Q: How can a small binder grip a site where greasy, aromatic side chains lie among charged ones? That is the problem posed by this gene transfer agent family protein from Hyphomicrobiales.

The target sequence: MSKPNLKAEFVSEWADGEFLFALKAGQIEELEKICDEGIGKIAFRCFSGTDFTYKHVRETIRLALIGGGMPAVEAERKAKTYIDGCPIDHQGDPFSNLKTARKVLQAVYFGWEDLPPLGEAEAGETPATEPTSETSEQPS

The starting binder, an 85-residue miniprotein: QDEDDEDDSYLQEFLEILLERLRRRLRRLKKRGDPDGSDVKALKKLIKEIEKFKKKPGPDAEEELAAAFEQLYRMFRRRRKKKRR

A: It has to cover the nonpolar surface while accommodating the polar groups around it. Here the binder's first and third helices do most of that, meeting target Phe44, Phe47, Tyr109 and Phe110. All the complexes are computer models, so every binding outcome is a prediction rather than a measurement.

Q: Would substituting binder Asp2 to Arg, Leu18 to Val and Lys82 to Pro weaken binding?

A: Yes, it is predicted to be far weaker, with no reliable bound arrangement. Leu18 rests against target Phe110, which the shorter valine may struggle to reach. But the loop residues change too, Asp2 grazing target Gln91 and Lys82 lacking a partner, so the cause is uncertain. The starting binder remains the parent sequence, the best so far on which each step builds.

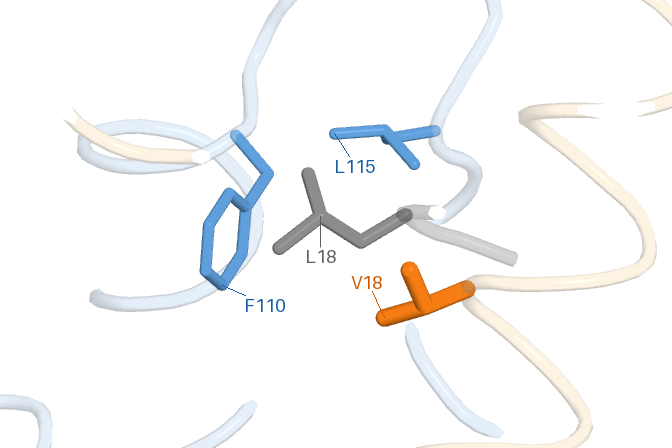
Leu18 to Val near target Phe110 and Leu115, with the old side chain gray, the new one orange and target residues blue. Each close-up shows one of several predicted models, with close polar atoms joined by dashes; the text goes by what most predictions agree on, which may be fewer bonds.

Q: Does Glu70 to Lys improve, impair or maintain binding?

A: It likely impairs it severely, leaving no convincing complex. In the third helix, Glu70 lies near the like-charged target Glu32, but also hydrogen-bonds to the backbone of target Gly40. Lysine's side chain cannot accept a hydrogen bond, which probably outweighs any relief of repulsion.

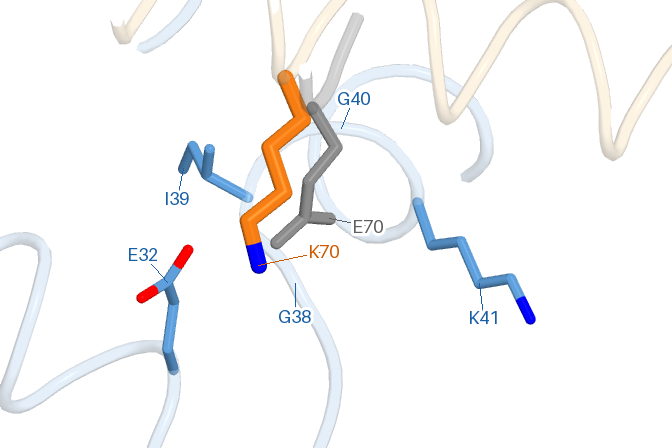
Glu70 to Lys beside target Glu32 and Gly40.

Q: Does Arg79 to Tyr gain or lose affinity?

A: It gains predicted affinity and becomes the parent sequence. Arg79, late in the third helix, has no lasting partner, whereas tyrosine lies against target Pro117, plausibly because aromatic rings stack well on proline. The binder also shifts: its Tyr10 gains a hydrogen bond to the backbone of target Arg102, and its Phe76 leaves target Tyr109.

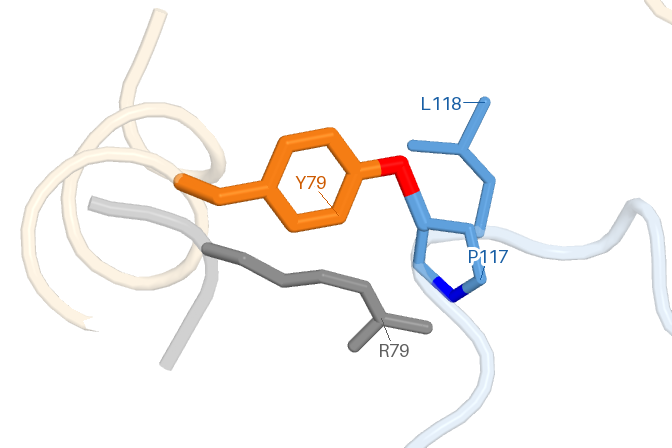
Arg79 to Tyr near target Pro117 and Leu118, with the old binder overlaid on the new pose.

Q: Would Arg85 to Gln help or hurt?

A: Neither, the models suggest. The pose moves, but neither side chain at the binder's tip holds on to the target. The parent sequence stays.

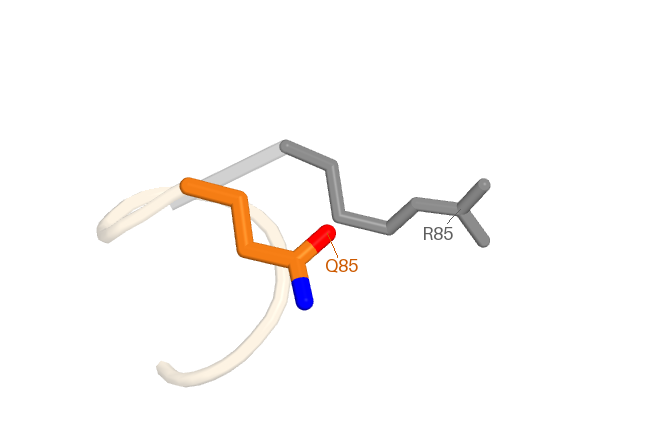
Arg85 to Gln, with the old binder overlaid on the new pose and no target residue close enough to draw.

Q: Would Arg32 to Ile, Leu72 to Phe and Phe76 to Ile bind less well?

A: Yes, predicted binding is weaker. Position 32, in the first helix, only skims the target either way. Phe72 keeps leucine's contact with target Tyr109 and adds Trp112, while position 76 keeps target Trp112 and trades Glu113 for Tyr109. The pose shifts, but these contacts don't explain the loss.

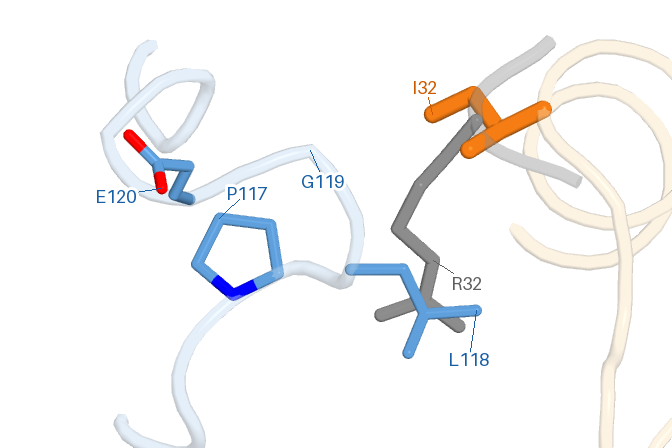
Arg32 to Ile near target Leu118 and Gly119.

Q: What is your estimate for Ile17 to Gln, Glu62 to Gln and Ala66 to Ile?

A: Binding likely improves, and all three enter the parent sequence. Their partners are unchanged: target Phe110 for position 17, Phe44 for 62, and Lys41 and Phe44 for 66. As the binder resettles, its Leu11 forms a backbone-to-backbone hydrogen bond with target Phe47. Isoleucine may cover the Phe44 ring better than alanine, though no substitution can be credited alone.

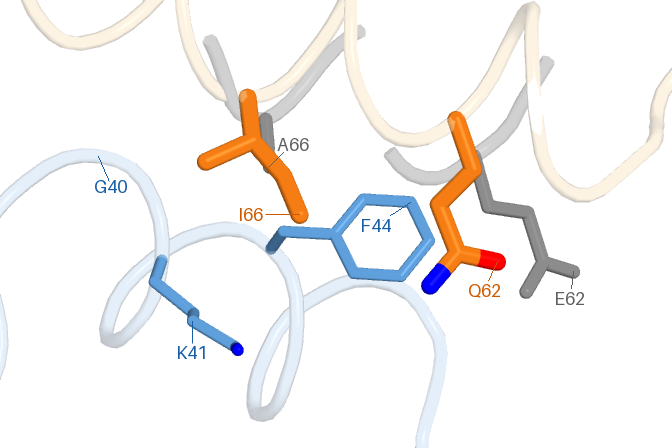
Ala66 to Ile and Glu62 to Gln beside target Lys41 and Phe44.

Q: Is affinity gained or lost with Glu70 to Asn, Phe76 to Gln and Lys83 to Ala?

A: Neither; predicted affinity is about the same, so none is kept. Asn70 retains the hydrogen bond to target Gly40 but drops one that Glu70 now makes to Ile39. Gln76 still meets target Trp112, though not Gly111, and the previously free position 83 reaches target Leu115. Binder Arg25 and Arg28 gain hydrogen bonds to the target backbone, perhaps offsetting the losses.

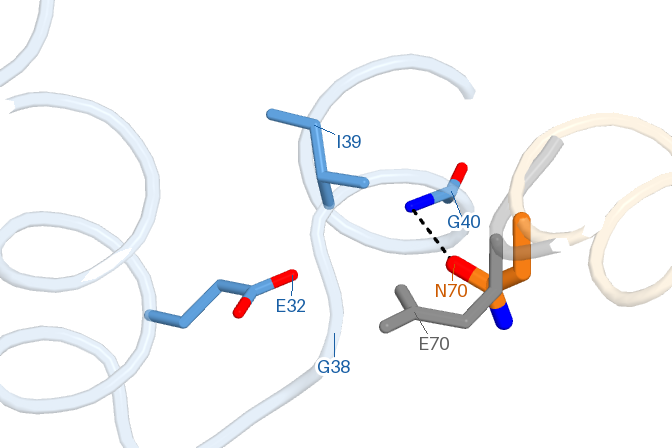
Glu70 to Asn near target Glu32, Ile39 and Gly40.

Q: Is Tyr10 to Glu a help or a hindrance?

A: A hindrance, by prediction. In the first helix, Tyr10 leans on target Phe47 and Arg102 and hydrogen-bonds to Gln106. Glutamate forms a salt bridge with Arg102 but abandons the other partners, and binder Leu11 loses its hydrogen bond to Phe47 while Phe69 slips off that ring. An exposed ion pair seems a poor exchange for aromatic packing.

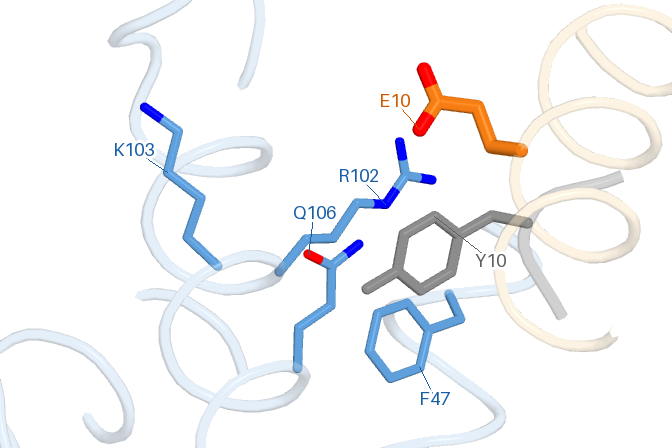
Tyr10 to Glu among target Phe47, Arg102 and Gln106.

Q: Would Glu70 to Asn alone weaken binding?

A: No, it is expected to bind about as well, leaving the parent sequence in place. The bond to target Ile39 goes, as does the repulsion from Glu32, while the bond to Gly40 survives. An amide oxygen can accept a hydrogen bond, so negative charge appears dispensable.

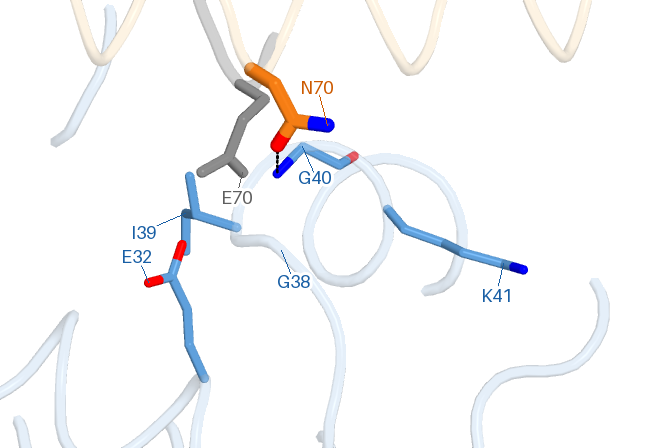
Glu70 to Asn beside target Glu32 and Gly40.

Q: Do Glu70 to Tyr, Leu72 to Tyr and Phe76 to Trp improve, impair or maintain binding?

A: They likely impair it greatly, and no dependable pose emerges. The original residues meet the target's Ile39 and Gly40 backbone, Tyr109, and Gly111 and Trp112, respectively. Enlarging all three may crowd the third helix or disrupt its hydrogen bonding to the target.

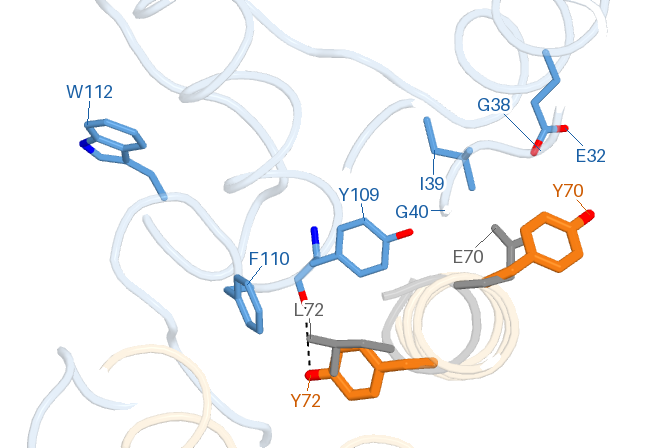
Glu70 to Tyr and Leu72 to Tyr near target Gly40, Tyr109 and Trp112.

Q: Does affinity rise or fall with Asp4 to Glu, Leu18 to Ala and Glu70 to Asp?

A: Predicted affinity falls sharply. Position 4 stays free, and Asp70 keeps the bond to target Gly40 but not Ile39. Ala18 hardly reaches target Phe110, which leucine covers, and the shifted binder loses Leu11's hydrogen bond to target Phe47. Uncovering Phe110 is a plausible cause, though not isolated.

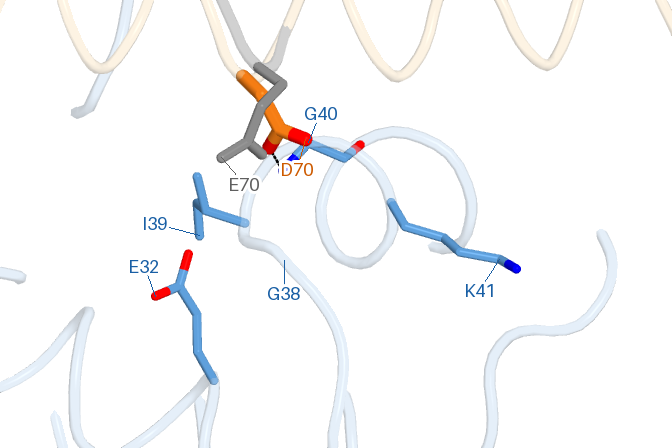
Glu70 to Asp near target Glu32, Ile39 and Gly40.

Q: Would Pro35 to Lys help or hurt?

A: Neither, in the models. This loop position has no stable target partner before or after, and proline stays.

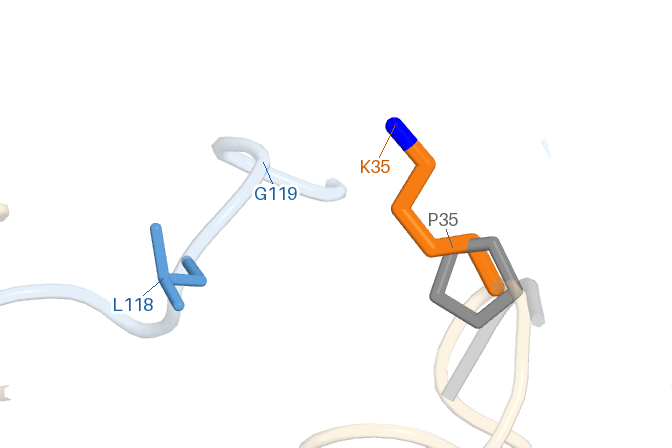
Pro35 to Lys near target Leu118 and Gly119, with the old binder overlaid on the new pose.

Q: Would Phe53 to Trp, Leu65 to Phe and Arg77 to His bind less well?

A: Yes, far less well by prediction, with no trustworthy complex. Phe53, in the second helix, and Leu65, in the third, both press against target Phe44, so larger rings could overfill that space. Arg77 only brushes target Ala25 and Glu29, but its part can't be separated out.

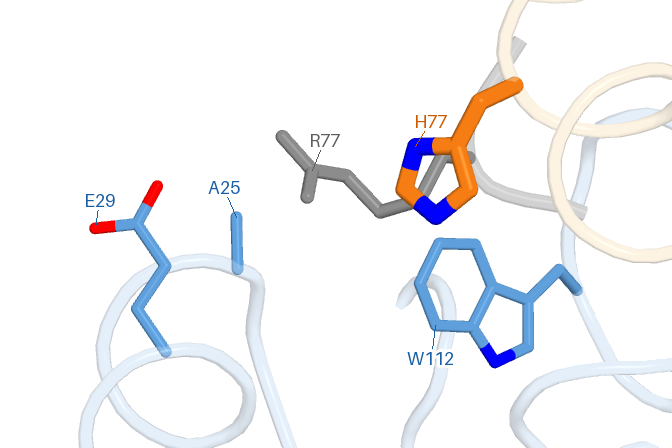
Arg77 to His near target Ala25 and Glu29.

Q: How would you estimate Asp7 to Thr?

A: It likely maintains binding and isn't adopted. At the start of the first helix, Asp7 grazes target Ser48, while threonine has no regular partner. Binder Leu11's hydrogen bond to target Phe47 also goes, suggesting that it isn't essential.

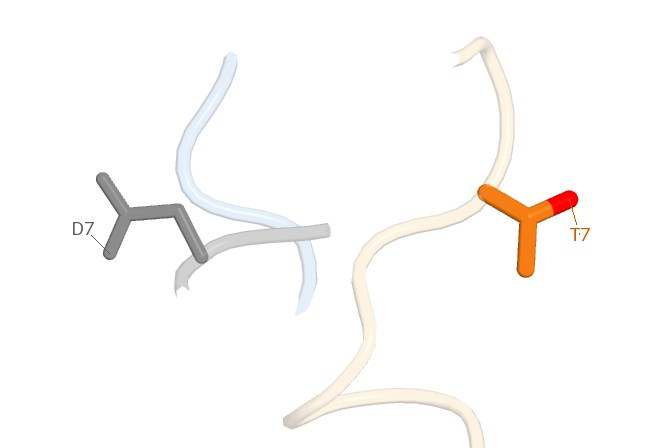
Asp7 to Thr, with the old binder overlaid on the new pose and no target residue near enough to show.

Q: Do Arg28 to Met, Phe69 to Leu and Lys83 to Gln gain or lose affinity?

A: Neither; computed affinity is similar, so the parent sequence stands. Leu69 keeps target Gly40 and Tyr109, including the backbone hydrogen bond to Tyr109, but loses Phe44 and Phe47. The other positions start without partners; Met28 finds target Pro117, and Gln83 skims Leu115 and Pro116, possibly compensating.

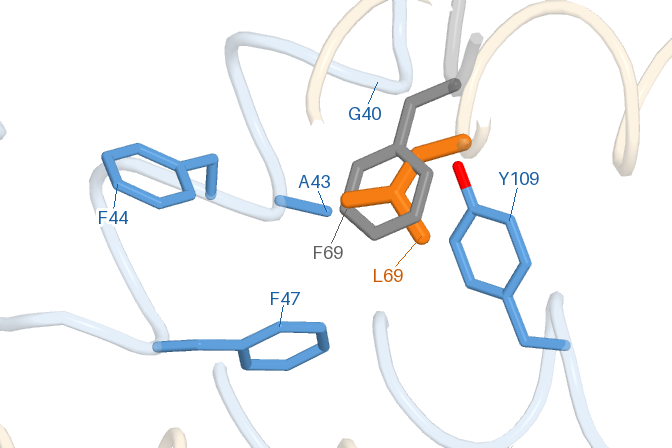
Phe69 to Leu among target Phe44, Phe47 and Tyr109.

Q: Does Glu70 to Asp alone help or hurt?

A: Neither is predicted, so glutamate stays. Aspartate remains near target Glu32 and bonds to Gly40, though no longer to Ile39, while binder Arg32 gains a salt bridge with target Glu120. This tolerance points toward Leu18 to Ala as the trouble in the earlier combination.

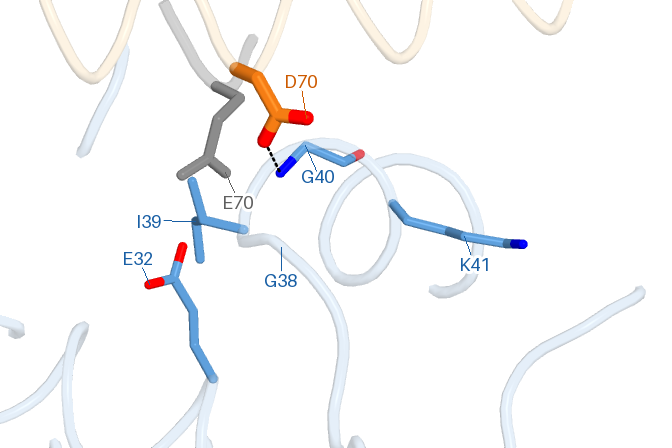
Glu70 to Asp beside target Glu32 and Gly40.

Q: Would Phe69 to Gly weaken binding?

A: Yes, drastically in the prediction, with no credible bound pose. Phe69 fills the space among target Gly40, Phe44, Phe47 and Tyr109. Glycine would presumably leave a cavity and loosen the helix, whereas leucine retains nonpolar bulk.

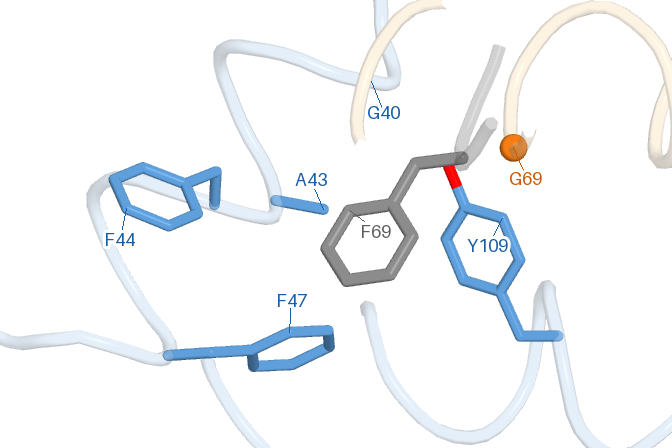
Phe69 to Gly among target Phe44, Phe47 and Tyr109, with the variant overlaid on the earlier design's pose.

Q: Does Asp7 to Pro improve, impair or maintain binding?

A: It likely maintains it and isn't retained. Only the faint contact with target Ser48 disappears, and proline is often tolerated in a helix's first turn.

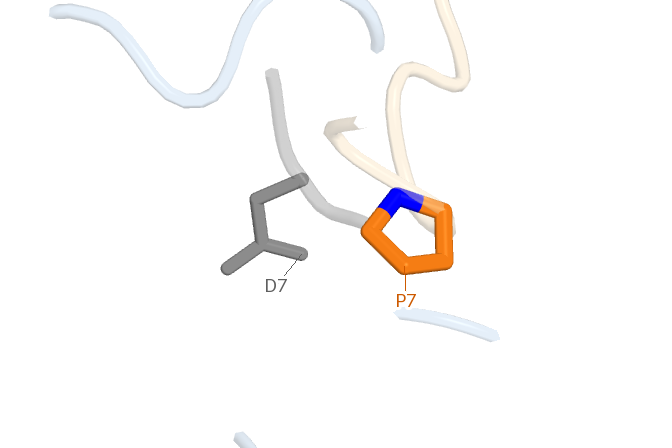
Asp7 to Pro, with the old binder overlaid on the new pose and no target residue within drawing range.

Q: Which design is best overall?

A: The one carrying Ile17 to Gln, Glu62 to Gln, Ala66 to Ile and Arg79 to Tyr. It is predicted to bind far better than the start, with a confidently modeled interface in which Tyr79 now rests against target Trp112.

Its sequence: QDEDDEDDSYLQEFLEQLLERLRRRLRRLKKRGDPDGSDVKALKKLIKEIEKFKKKPGPDAQEELIAAFEQLYRMFRRYRKKKRR

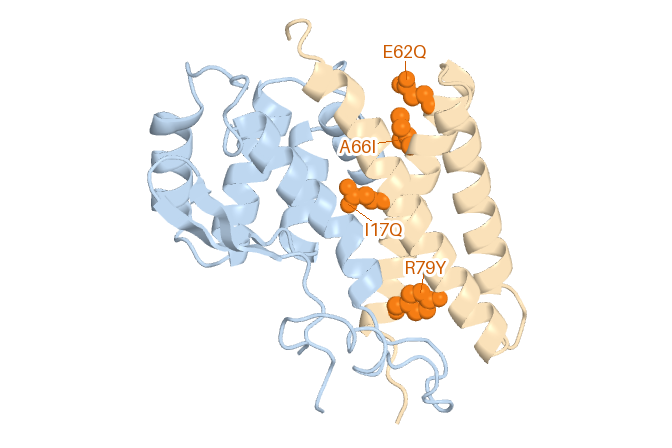
The final complex, with the target pale blue, the binder pale orange and side chains that differ from the start as orange spheres.

Q: What does this target want from a binder?

A: The predictions favor nonpolar cover for its aromatic residues. Binder Tyr10, Leu11, Phe14 and a bulky hydrophobic residue at 69 surround target Phe47. Binder Phe53, Leu65 and Ile66 enclose target Phe44, Leu18 covers target Phe110, and an aromatic ring at 79 reaches target Trp112. Position 70 suits a hydrogen-bond acceptor such as Glu, Asp or Asn facing target Gly40, while binder Arg21 and Arg24 pair with target Glu113. Positions 7, 35 and 85 appear permissive.

The models disfavor lysine at 70, glycine at 69 and glutamate at 10. On the less certain evidence of combined substitutions, they also discourage shortening Leu18 or enlarging several interface side chains at once.